# Mutating a nanobody against a Sphingomonas sugar-binding protein

The target was the substrate-binding protein of an ABC-type sugar transport system from Sphingomonas, possibly just one domain of it. The site spanned several strands and adjoining loops, with a mix of acidic, aromatic and aliphatic side chains.

Target sequence: MSRLSMRRTLIAMAATAALPALAAAAPGGETIYVHQYFSDDSYTEQVGRELDRCTQQGVQAGTLFGTWTPYVIDTPTAICRDGNKYPLE

Starting nanobody (VHH, 118 residues): QVQLQESGGGLVQPGGSLRLSCIASGRVPSLKRMGWFRQVPGKERTFVSGIRLSRSATYYVNSVKGRFTISRDRAKNTVYLQMNSLKPEDTAVYYCAAAESEGAPFYWGQGTQVTVSS

Folding the sequences together gives this model.
């Protein structure tokens, strides 16, 4: 029991070191999107575009270029945490 | 499904005000965006104002900035368009629109007439 428990503990310690990095990234991160606005439900003619901004207060709406429409494709680009961008996973 | 019902249109003098309402019912939690469009006879429907429900970010066509205000009441699933300093060129049928996630059906209300004339 004790020897098997110590070997599982060593493996768990190595796995636990990897887990803190994943946990810290998930709770504090918010996805940044590019929003593309299309003229109709065929999604062929883009009429507008908006890139979210990463700020210290979190993700904020960016400048809208062109026209807002209800026909939108949202594409993730990065993770925002405390004003810094991180790669998508 | 989502149903949209507009109200608040009418006849008003130049410089006057109206408040449009759009009540959403049905699968409301799936909605990501709501907004207002308007249409003059013989022309295509054009954007007026929109709101991103998760961000509460608001958008306006340049011709209405400073005069129109979009807002929402989360508890009533209602979006408002406060229209101030109305001009004859604001005369149109105003449509409420709502969108779910990308690739999902888009919803339109039946429209409400706004007429601005002396």
């Amino acid at each position: 029991m004790s020897r098997l428990s110590m070997r599982r503990t060593l493996i768990a310690m190595a796995a636990t070191a990897a887990l803190p990095a994943l946990a810290a990234a998930a709770p504090g991160g918010e996805t940044i999107y590019v929003h593309q606005y299309f003229s109709d439900d065929s999604y062929t003619e883009q009429v507008g575009r908006e890139l979210d901004r990463c700020t210290q207060q979190g993700v904020q709406a960016g400048t809208l270029f062109g026209t807002w429409t209800p026909y939108v494709i949202d594409t993730p680009t990065a993770i925002c945490r405390d004003g810094n961008k991180y790669p998508l996973e | 499904q989502v149903q949209l019902q507009e109200s608040g249109g009418g006849l008003v003098q130049p410089g006057g005000s109206l408040r449009l309402s759009c009540i959403a019912s049905g699968r409301v939690p799936s909605l990501k965006r709501m907004g207002w469009f308007r249409q003059v006879p013989g022309k295509e429907r054009t954007f007026v104002s929109g709101i991103r429900l998760s961000r509460s970010a608001t958008y306006y066509v340049n011709s209405v900035k400073g005069r129109f205000t979009i807002s929402r009441d989360r508890a009533k699933n209602t979006v408002y368009l406060q229209m101030n300093s109305l001009k004859p060129e604001d005369t149109a049928v105003y449509y409420c629109a709502a969108a779910e996630s990308e690739g999902a059906p888009f919803y339109w209300g039946q429209g409400t007439q706004v007429t601005v004339s002396s």

All structures and binding effects here were computed, not measured. Numbering runs sequentially along each chain rather than following an antibody scheme. Mutations always belong to the nanobody, and target residues are marked as such.

## CDR3 and the neighboring loops

The first variant was Ala57Lys + Ala99Ile + Phe106Val. In CDR2, Ala57 only grazed target Ala61, while in CDR3, Ala99 rested on target Pro70 and Phe106 on target Pro70 and Tyr71. It was predicted to bind far better than the start and became the best design so far. Lys57 lay against target Ala61 and hydrogen-bonded to the backbone of target Gly62. Ile99 and Val106 kept their predecessors' partners. Branched aliphatic side chains may fit the proline well, but the three contributions could not be separated.

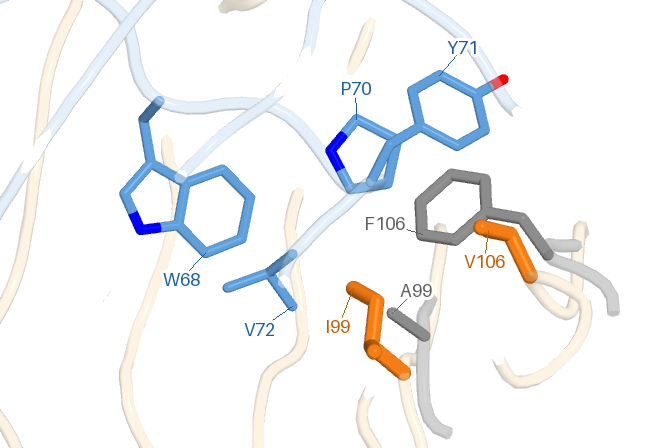
Phe106Val and Ala99Ile near target Pro70 and Tyr71, with old side chains in gray, new ones in orange and target residues in blue. Here and below, any dashes link polar atoms that lie close in one sampled model; the text follows the consensus of the predictions, so the two can differ.

Lys32Thr + Ala104Leu changed two peripheral residues: Lys32 in CDR1 brushed target Asp74, and Ala104 in CDR3 brushed target Tyr43. The calculation favored the pair, and both were carried forward. Neither new side chain made much more contact, so the benefit may have been indirect. Elsewhere, the nanobody's Arg33 settled against target Tyr37, Ile99 reached target Trp68, and Lys57 formed a salt bridge with target Glu50.

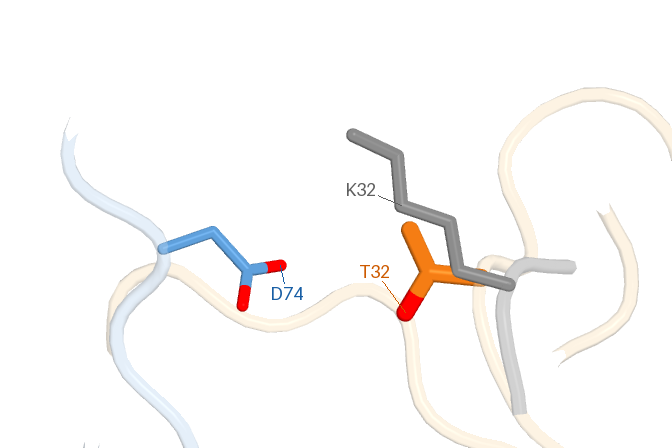
Lys32Thr beside target Asp74.

Next came Ser54Arg + Arg55Leu in CDR2. Ser54 had no stable partner, whereas Arg55 made a salt bridge with target Glu30 and contacted target Val59, including a hydrogen bond to its backbone. This variant was predicted to bind better and became the best design so far. Arg54 took over the salt bridge, and Leu55 lay across target Val59, Gln60 and Ala61. Splitting the charged and nonpolar jobs between two residues probably outweighed the loss of Lys57's polar contacts.

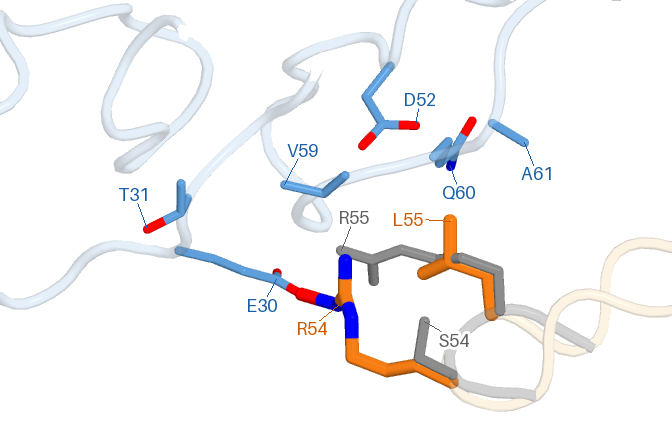
Ser54Arg and Arg55Leu with target Glu30, Val59, Gln60 and Ala61.

## CDR2 and the surface around target Glu50

Gly50Ile + Ile51Ala altered the start of CDR2, where both original residues only skimmed target Trp68. The calculation strongly disfavored it. Ile50 did press against the tryptophan, but the nanobody's Arg33 lost its contact there, Arg54 lost its salt bridge, and Ala51 had no stable partner. Added bulk at 50 may have displaced neighbors, or shrinking 51 may have weakened the loop's support.

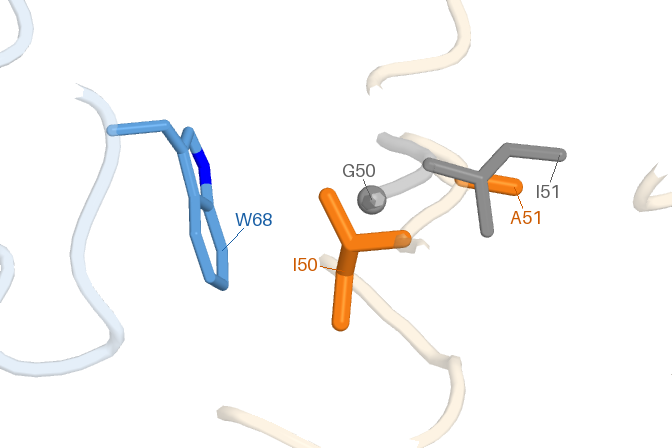
Gly50Ile and Ile51Ala near target Trp68.

Tyr59Phe + Leu104Met removed the hydroxyl from a CDR2 tyrosine that hydrogen-bonded to target Glu50 and lay against target Glu50, Leu64 and Trp68. Leu104 was only lightly in contact with target Tyr43. Predicted binding was worse. Phe59 kept the ring contacts without the hydrogen bond, and Met104 drifted off the target. The missing hydroxyl was a plausible cause, though it was not tested alone.

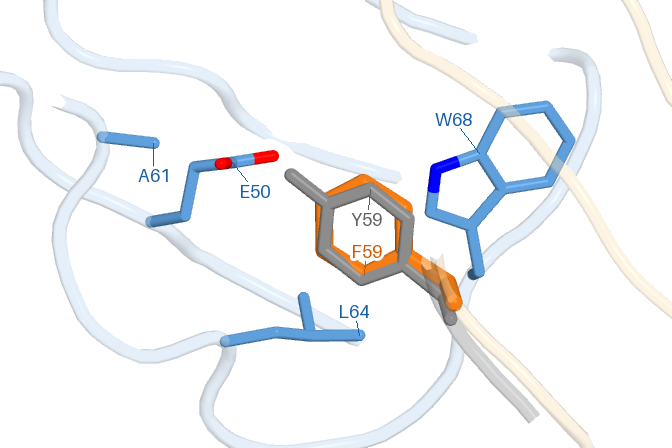
Tyr59Phe among target Glu50, Leu64 and Trp68.

Arg54Pro + Leu55Ile + Tyr59Arg replaced the salt bridge partner of target Glu30, the leucine over target Val59 to Ala61, and the tyrosine at target Glu50. The result was predicted to bind far worse. Arg59 formed a salt bridge with target Glu50 and a hydrogen bond to the backbone of target Gly62, but Pro54 and Ile55 both lost touch with the target. The damage probably lay at the loop tip, where proline removed a charge and restricted the backbone.

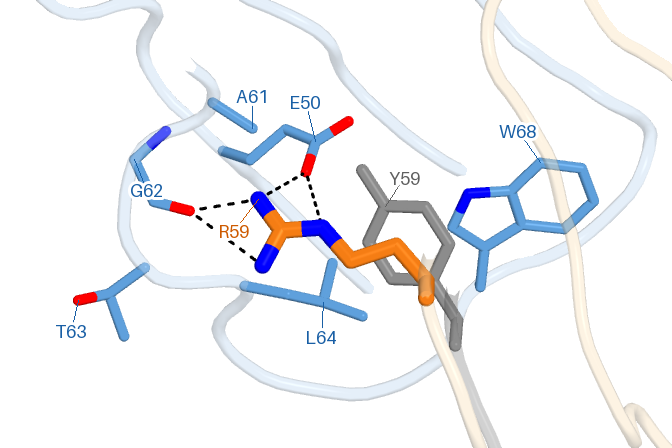
Tyr59Arg with target Glu50, Gly62, Leu64 and Trp68.

In Tyr59His + Ile99Gly, the same tyrosine changed along with the isoleucine resting on target Pro70. This was heavily disfavored by the calculation. His59 still hydrogen-bonded to target Glu50 and touched target Leu64 and Trp68, but Gly99 made no lasting contact. The nanobody's Ala97 moved against the proline, apparently a poor substitute for the isoleucine's nonpolar surface.

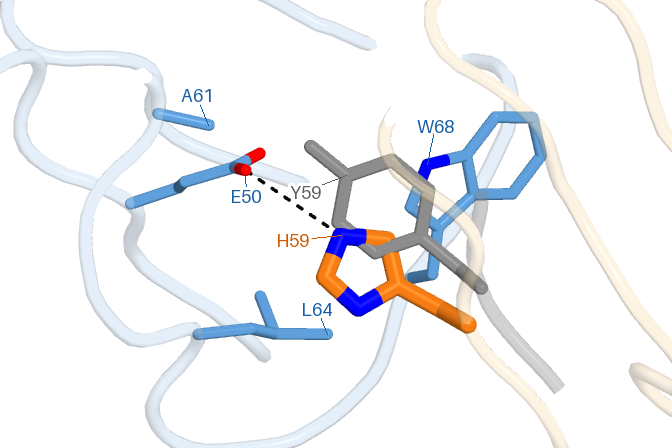
Tyr59His beside target Glu50, Leu64 and Trp68.

Arg52Phe + Tyr59Gln changed two neighbors of target Glu50. Besides the tyrosine, it removed a CDR2 arginine that formed salt bridges with target Glu50 and Asp52 and hydrogen-bonded to target His35. The variant was predicted to bind much worse. Gln59 kept a hydrogen bond to the glutamate, but Phe52 merely grazed the histidine. An uncharged ring was probably a poor match for this acidic patch.

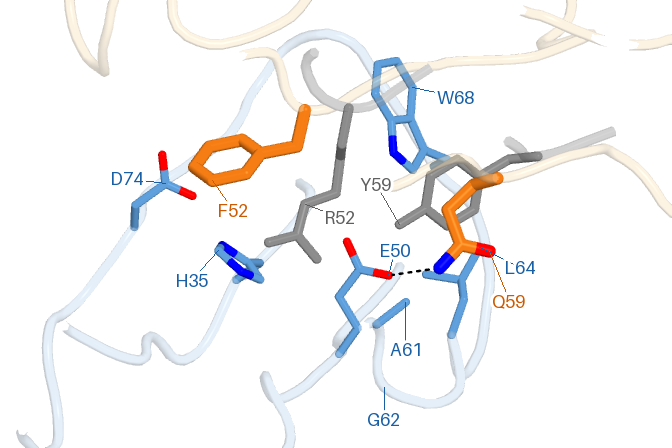
Arg52Phe and Tyr59Gln near target His35, Glu50 and Trp68.

Tyr59Gln + Ile99Val paired the same tyrosine replacement with a shortening of the side chain on target Pro70. The calculation disfavored it. Val99 stayed on the proline, while Gln59 touched target Leu64 and Trp68 but this time missed target Glu50. A flexible glutamine seemed less able than tyrosine to hold that hydrogen bond, and the smaller valine may also have cost something.

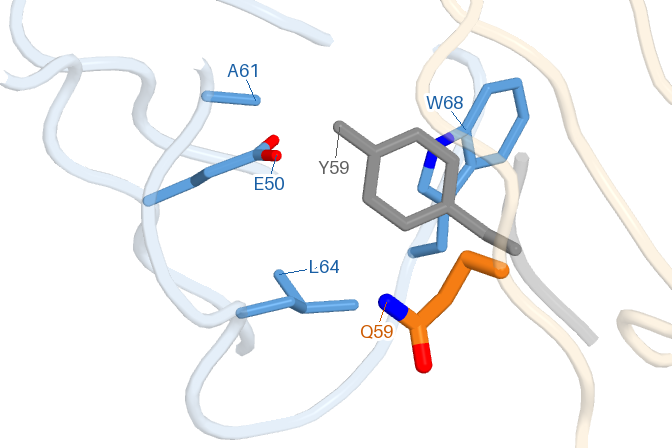
Tyr59Gln with target Glu50, Leu64 and Trp68.

Arg52His + Val106Leu changed the arginine bridging target Glu50 and Asp52 and the valine against target Pro70 and Tyr71. It was predicted to bind worse. His52 made only glancing contact with target His35, Leu106 lost target Tyr71, and framework Trp108 left target Pro70. The nanobody's Arg54 and Lys57 picked up salt bridges with target Asp52 and Glu50, respectively, which may have cushioned the loss of the arginine.

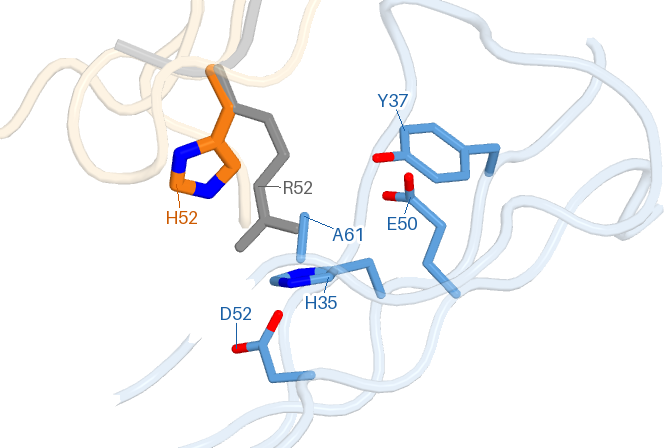
Arg52His near target His35, Glu50 and Asp52.

Tyr59Leu + Glu102Tyr combined another replacement of the tyrosine at target Glu50 with a CDR3 change. Glu102 lay against target Ile73, close to the like charge of target Asp74. Predicted binding came out worse. Tyr102 removed that repulsion and contacted target Tyr43 and Ile73, but Leu59 kept only target Leu64 and Trp68. Losing the glutamate contact may have outweighed any gain in CDR3.

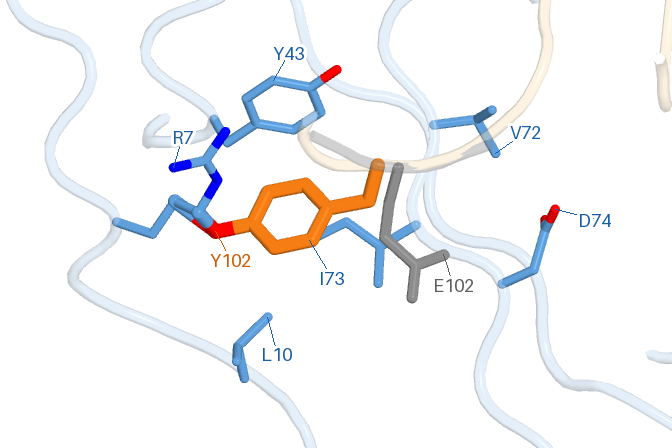
Glu102Tyr near target Tyr43, Ile73 and Asp74.

Tyr59Lys + Gly103Leu changed the tyrosine together with a CDR3 glycine at the edge of target Tyr43. The calculation disfavored this pair. Leu103 added no real contact, and Lys59 lay along target Leu64 and Trp68 without pairing with target Glu50. A positive charge nearby evidently did not guarantee a salt bridge.

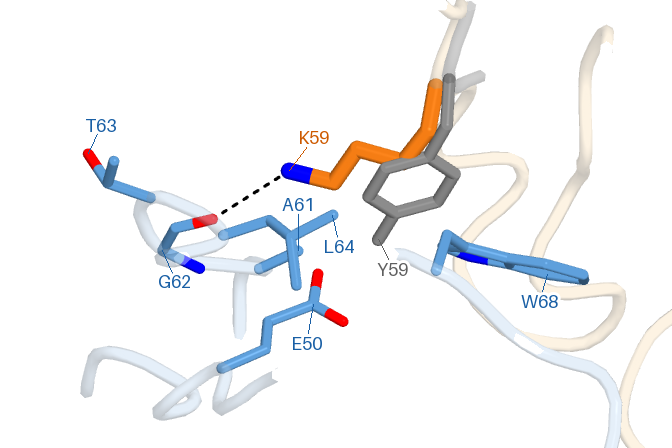
Tyr59Lys with target Glu50, Leu64 and Trp68.

## CDR1, CDR2 and target Trp68

Arg33Phe + Met34Glu altered CDR1. Arg33 hydrogen-bonded to target His35 and Tyr37, lay against target Trp68 and Val72, and formed a salt bridge with target Asp74, while Met34 only skimmed the tryptophan. The variant was predicted to bind far worse, and no reliable arrangement of the complex emerged. Phenylalanine could not supply arginine's polar interactions, and a charge at 34, normally an inward-facing position, may have disturbed the fold.

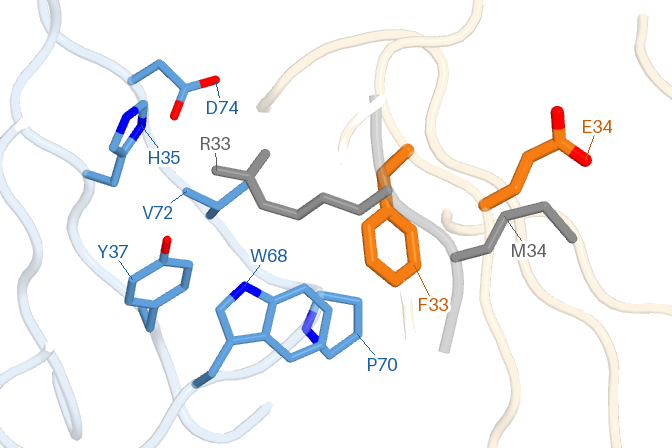
Arg33Phe and Met34Glu near target His35, Tyr37, Trp68 and Asp74.

Gly35Ile + Ile51Arg changed a CDR1 and a CDR2 residue, each in faint contact with target Trp68. It was strongly disfavored by the calculation. Ile35 reached target Trp68 and Pro70, but framework Phe37 lost the tryptophan, and Arg51 gained nothing. The isoleucine may have filled space the tryptophan needed, or the arginine may have been unsuited to a normally buried position.

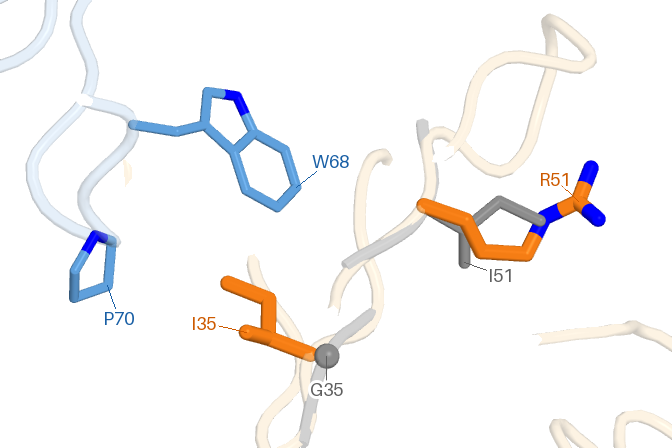
Gly35Ile and Ile51Arg near target Trp68 and Pro70, with the old nanobody laid onto the new pose.

Leu55Val + Tyr59Arg shortened the leucine over target Val59 to Ala61 and replaced the tyrosine at target Glu50. Predicted binding was about the same, so the best design so far stayed in place. Val55 made only weak contact, while Arg59 again paired with target Glu50, hydrogen-bonded to the backbone of target Gly62, and lay against target Leu64 and Trp68. Arginine therefore looked workable here, perhaps offsetting a loss at 55.

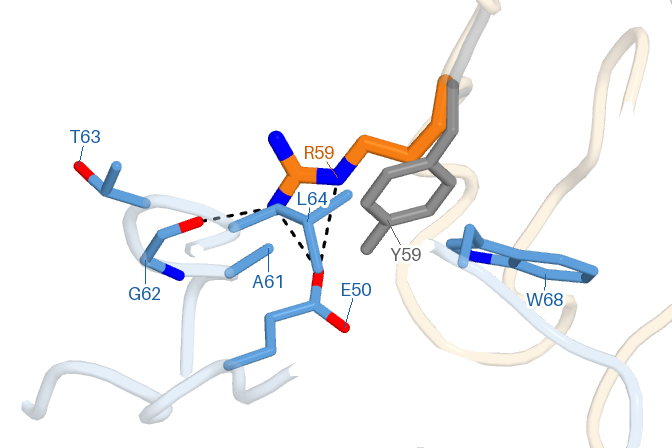
Tyr59Arg among target Glu50, Gly62, Leu64 and Trp68.

Ile51Tyr + Tyr59Leu changed the isoleucine bordering target Trp68 and the tyrosine bonded to target Glu50. It was predicted to bind much worse. Tyr51 remained peripheral, and Leu59 again missed the glutamate, although Lys57 paired with it. The contacts did not explain so large a drop, which may have reflected Ile51's role inside the nanobody.

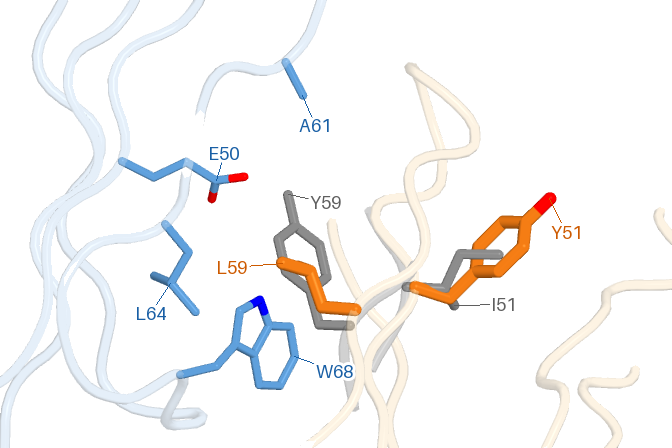
Ile51Tyr and Tyr59Leu near target Glu50, Leu64 and Trp68.

Gly50Asp + Leu55Ala + Leu104Gly altered the glycine beside target Trp68, the leucine over target Val59 to Ala61, and the leucine near target Tyr43. The calculation disfavored it by a wide margin. Gly104 made a backbone hydrogen bond to the tyrosine, but Asp50 found no partner and Ala55 left the leucine's patch. The nanobody's Arg33 lost target Trp68, and Arg52 lost target His35. Crowding at 50 and lost nonpolar contact at 55 could both have shifted the interface.

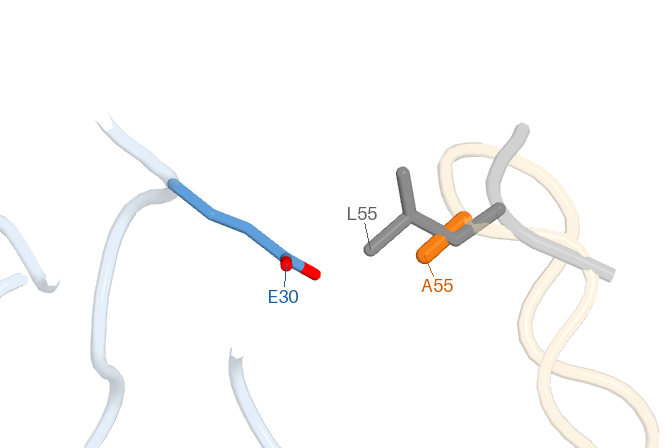
Leu55Ala near target Glu30, with the old nanobody laid onto the new pose.

## CDR3 along target Pro70 to Asp74

Ile99Pro + Gly103Asp replaced the isoleucine on target Pro70 and the glycine near target Tyr43. This variant was predicted to bind worse. Pro99 contacted both target Pro70 and Val72, while Asp103 had no stable partner. The contacts offered little explanation, though proline may have strained CDR3, and aspartate added negative charge near an acidic surface.

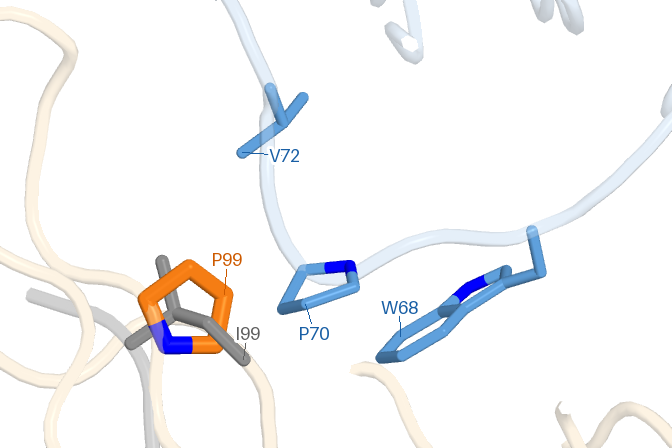
Ile99Pro beside target Trp68, Pro70 and Val72.

Glu102Ser + Pro105Leu changed the glutamate lying against target Ile73 near target Asp74, and a proline with no regular target contact. The calculation favored it, making it the best design so far. Neither new residue held onto the target, but Leu104 now rested on target Tyr43 and framework Phe37 on target Thr69. Relief of charge repulsion, a freer backbone, or both may have let CDR3 settle.

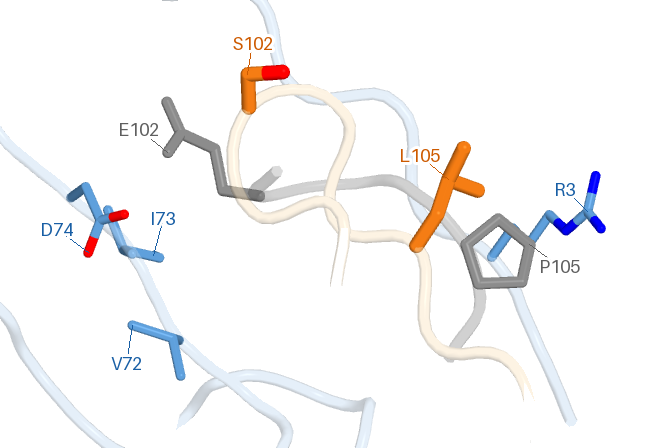
Glu102Ser and Pro105Leu near target Val72, Ile73 and Asp74.

## The whole interface

That last variant was the best overall, predicted to bind far better than the start and with a confidently modelled interface. It carried Lys32Thr + Ser54Arg + Arg55Leu + Ala57Lys + Ala99Ile + Glu102Ser + Ala104Leu + Pro105Leu + Phe106Val.

Final sequence: QVQLQESGGGLVQPGGSLRLSCIASGRVPSLTRMGWFRQVPGKERTFVSGIRLRLSKTYYVNSVKGRFTISRDRAKNTVYLQMNSLKPEDTAVYYCAAIESSGLLVYWGQGTQVTVSS

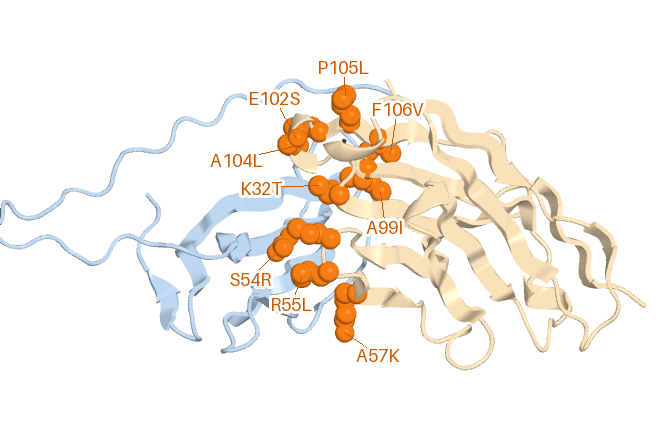
The final complex, with the target in pale blue, the nanobody in pale orange, and side chains that differ from the start as orange spheres.

Mutations always came in groups, so single-position preferences are inferences. The predictions favored arginines facing the target's acids: Arg33 at target Asp74, Arg52 at target Glu50 and Asp52, and Arg54 at target Glu30. Position 59 appeared to need a side chain that both covered target Leu64 and Trp68 and engaged target Glu50, as tyrosine did, with arginine a possible alternative.

They also favored nonpolar cover, with Leu55 and the stem of Lys57 along target Val59 to Ala61, Ile99 and Val106 at target Pro70, and Leu104 on target Tyr43. Framework Phe37, Phe47 and Trp108 completed the surface against target Trp68 to Pro70.

The calculation disfavored variants that removed those arginines, enlarged Gly35 or Gly50, replaced Ile51 or Ile99, or added acidic residues. The predicted preference was for positive charge at the target's acids and fitted nonpolar side chains around its tryptophan and proline, with the nanobody's inward-facing residues left alone.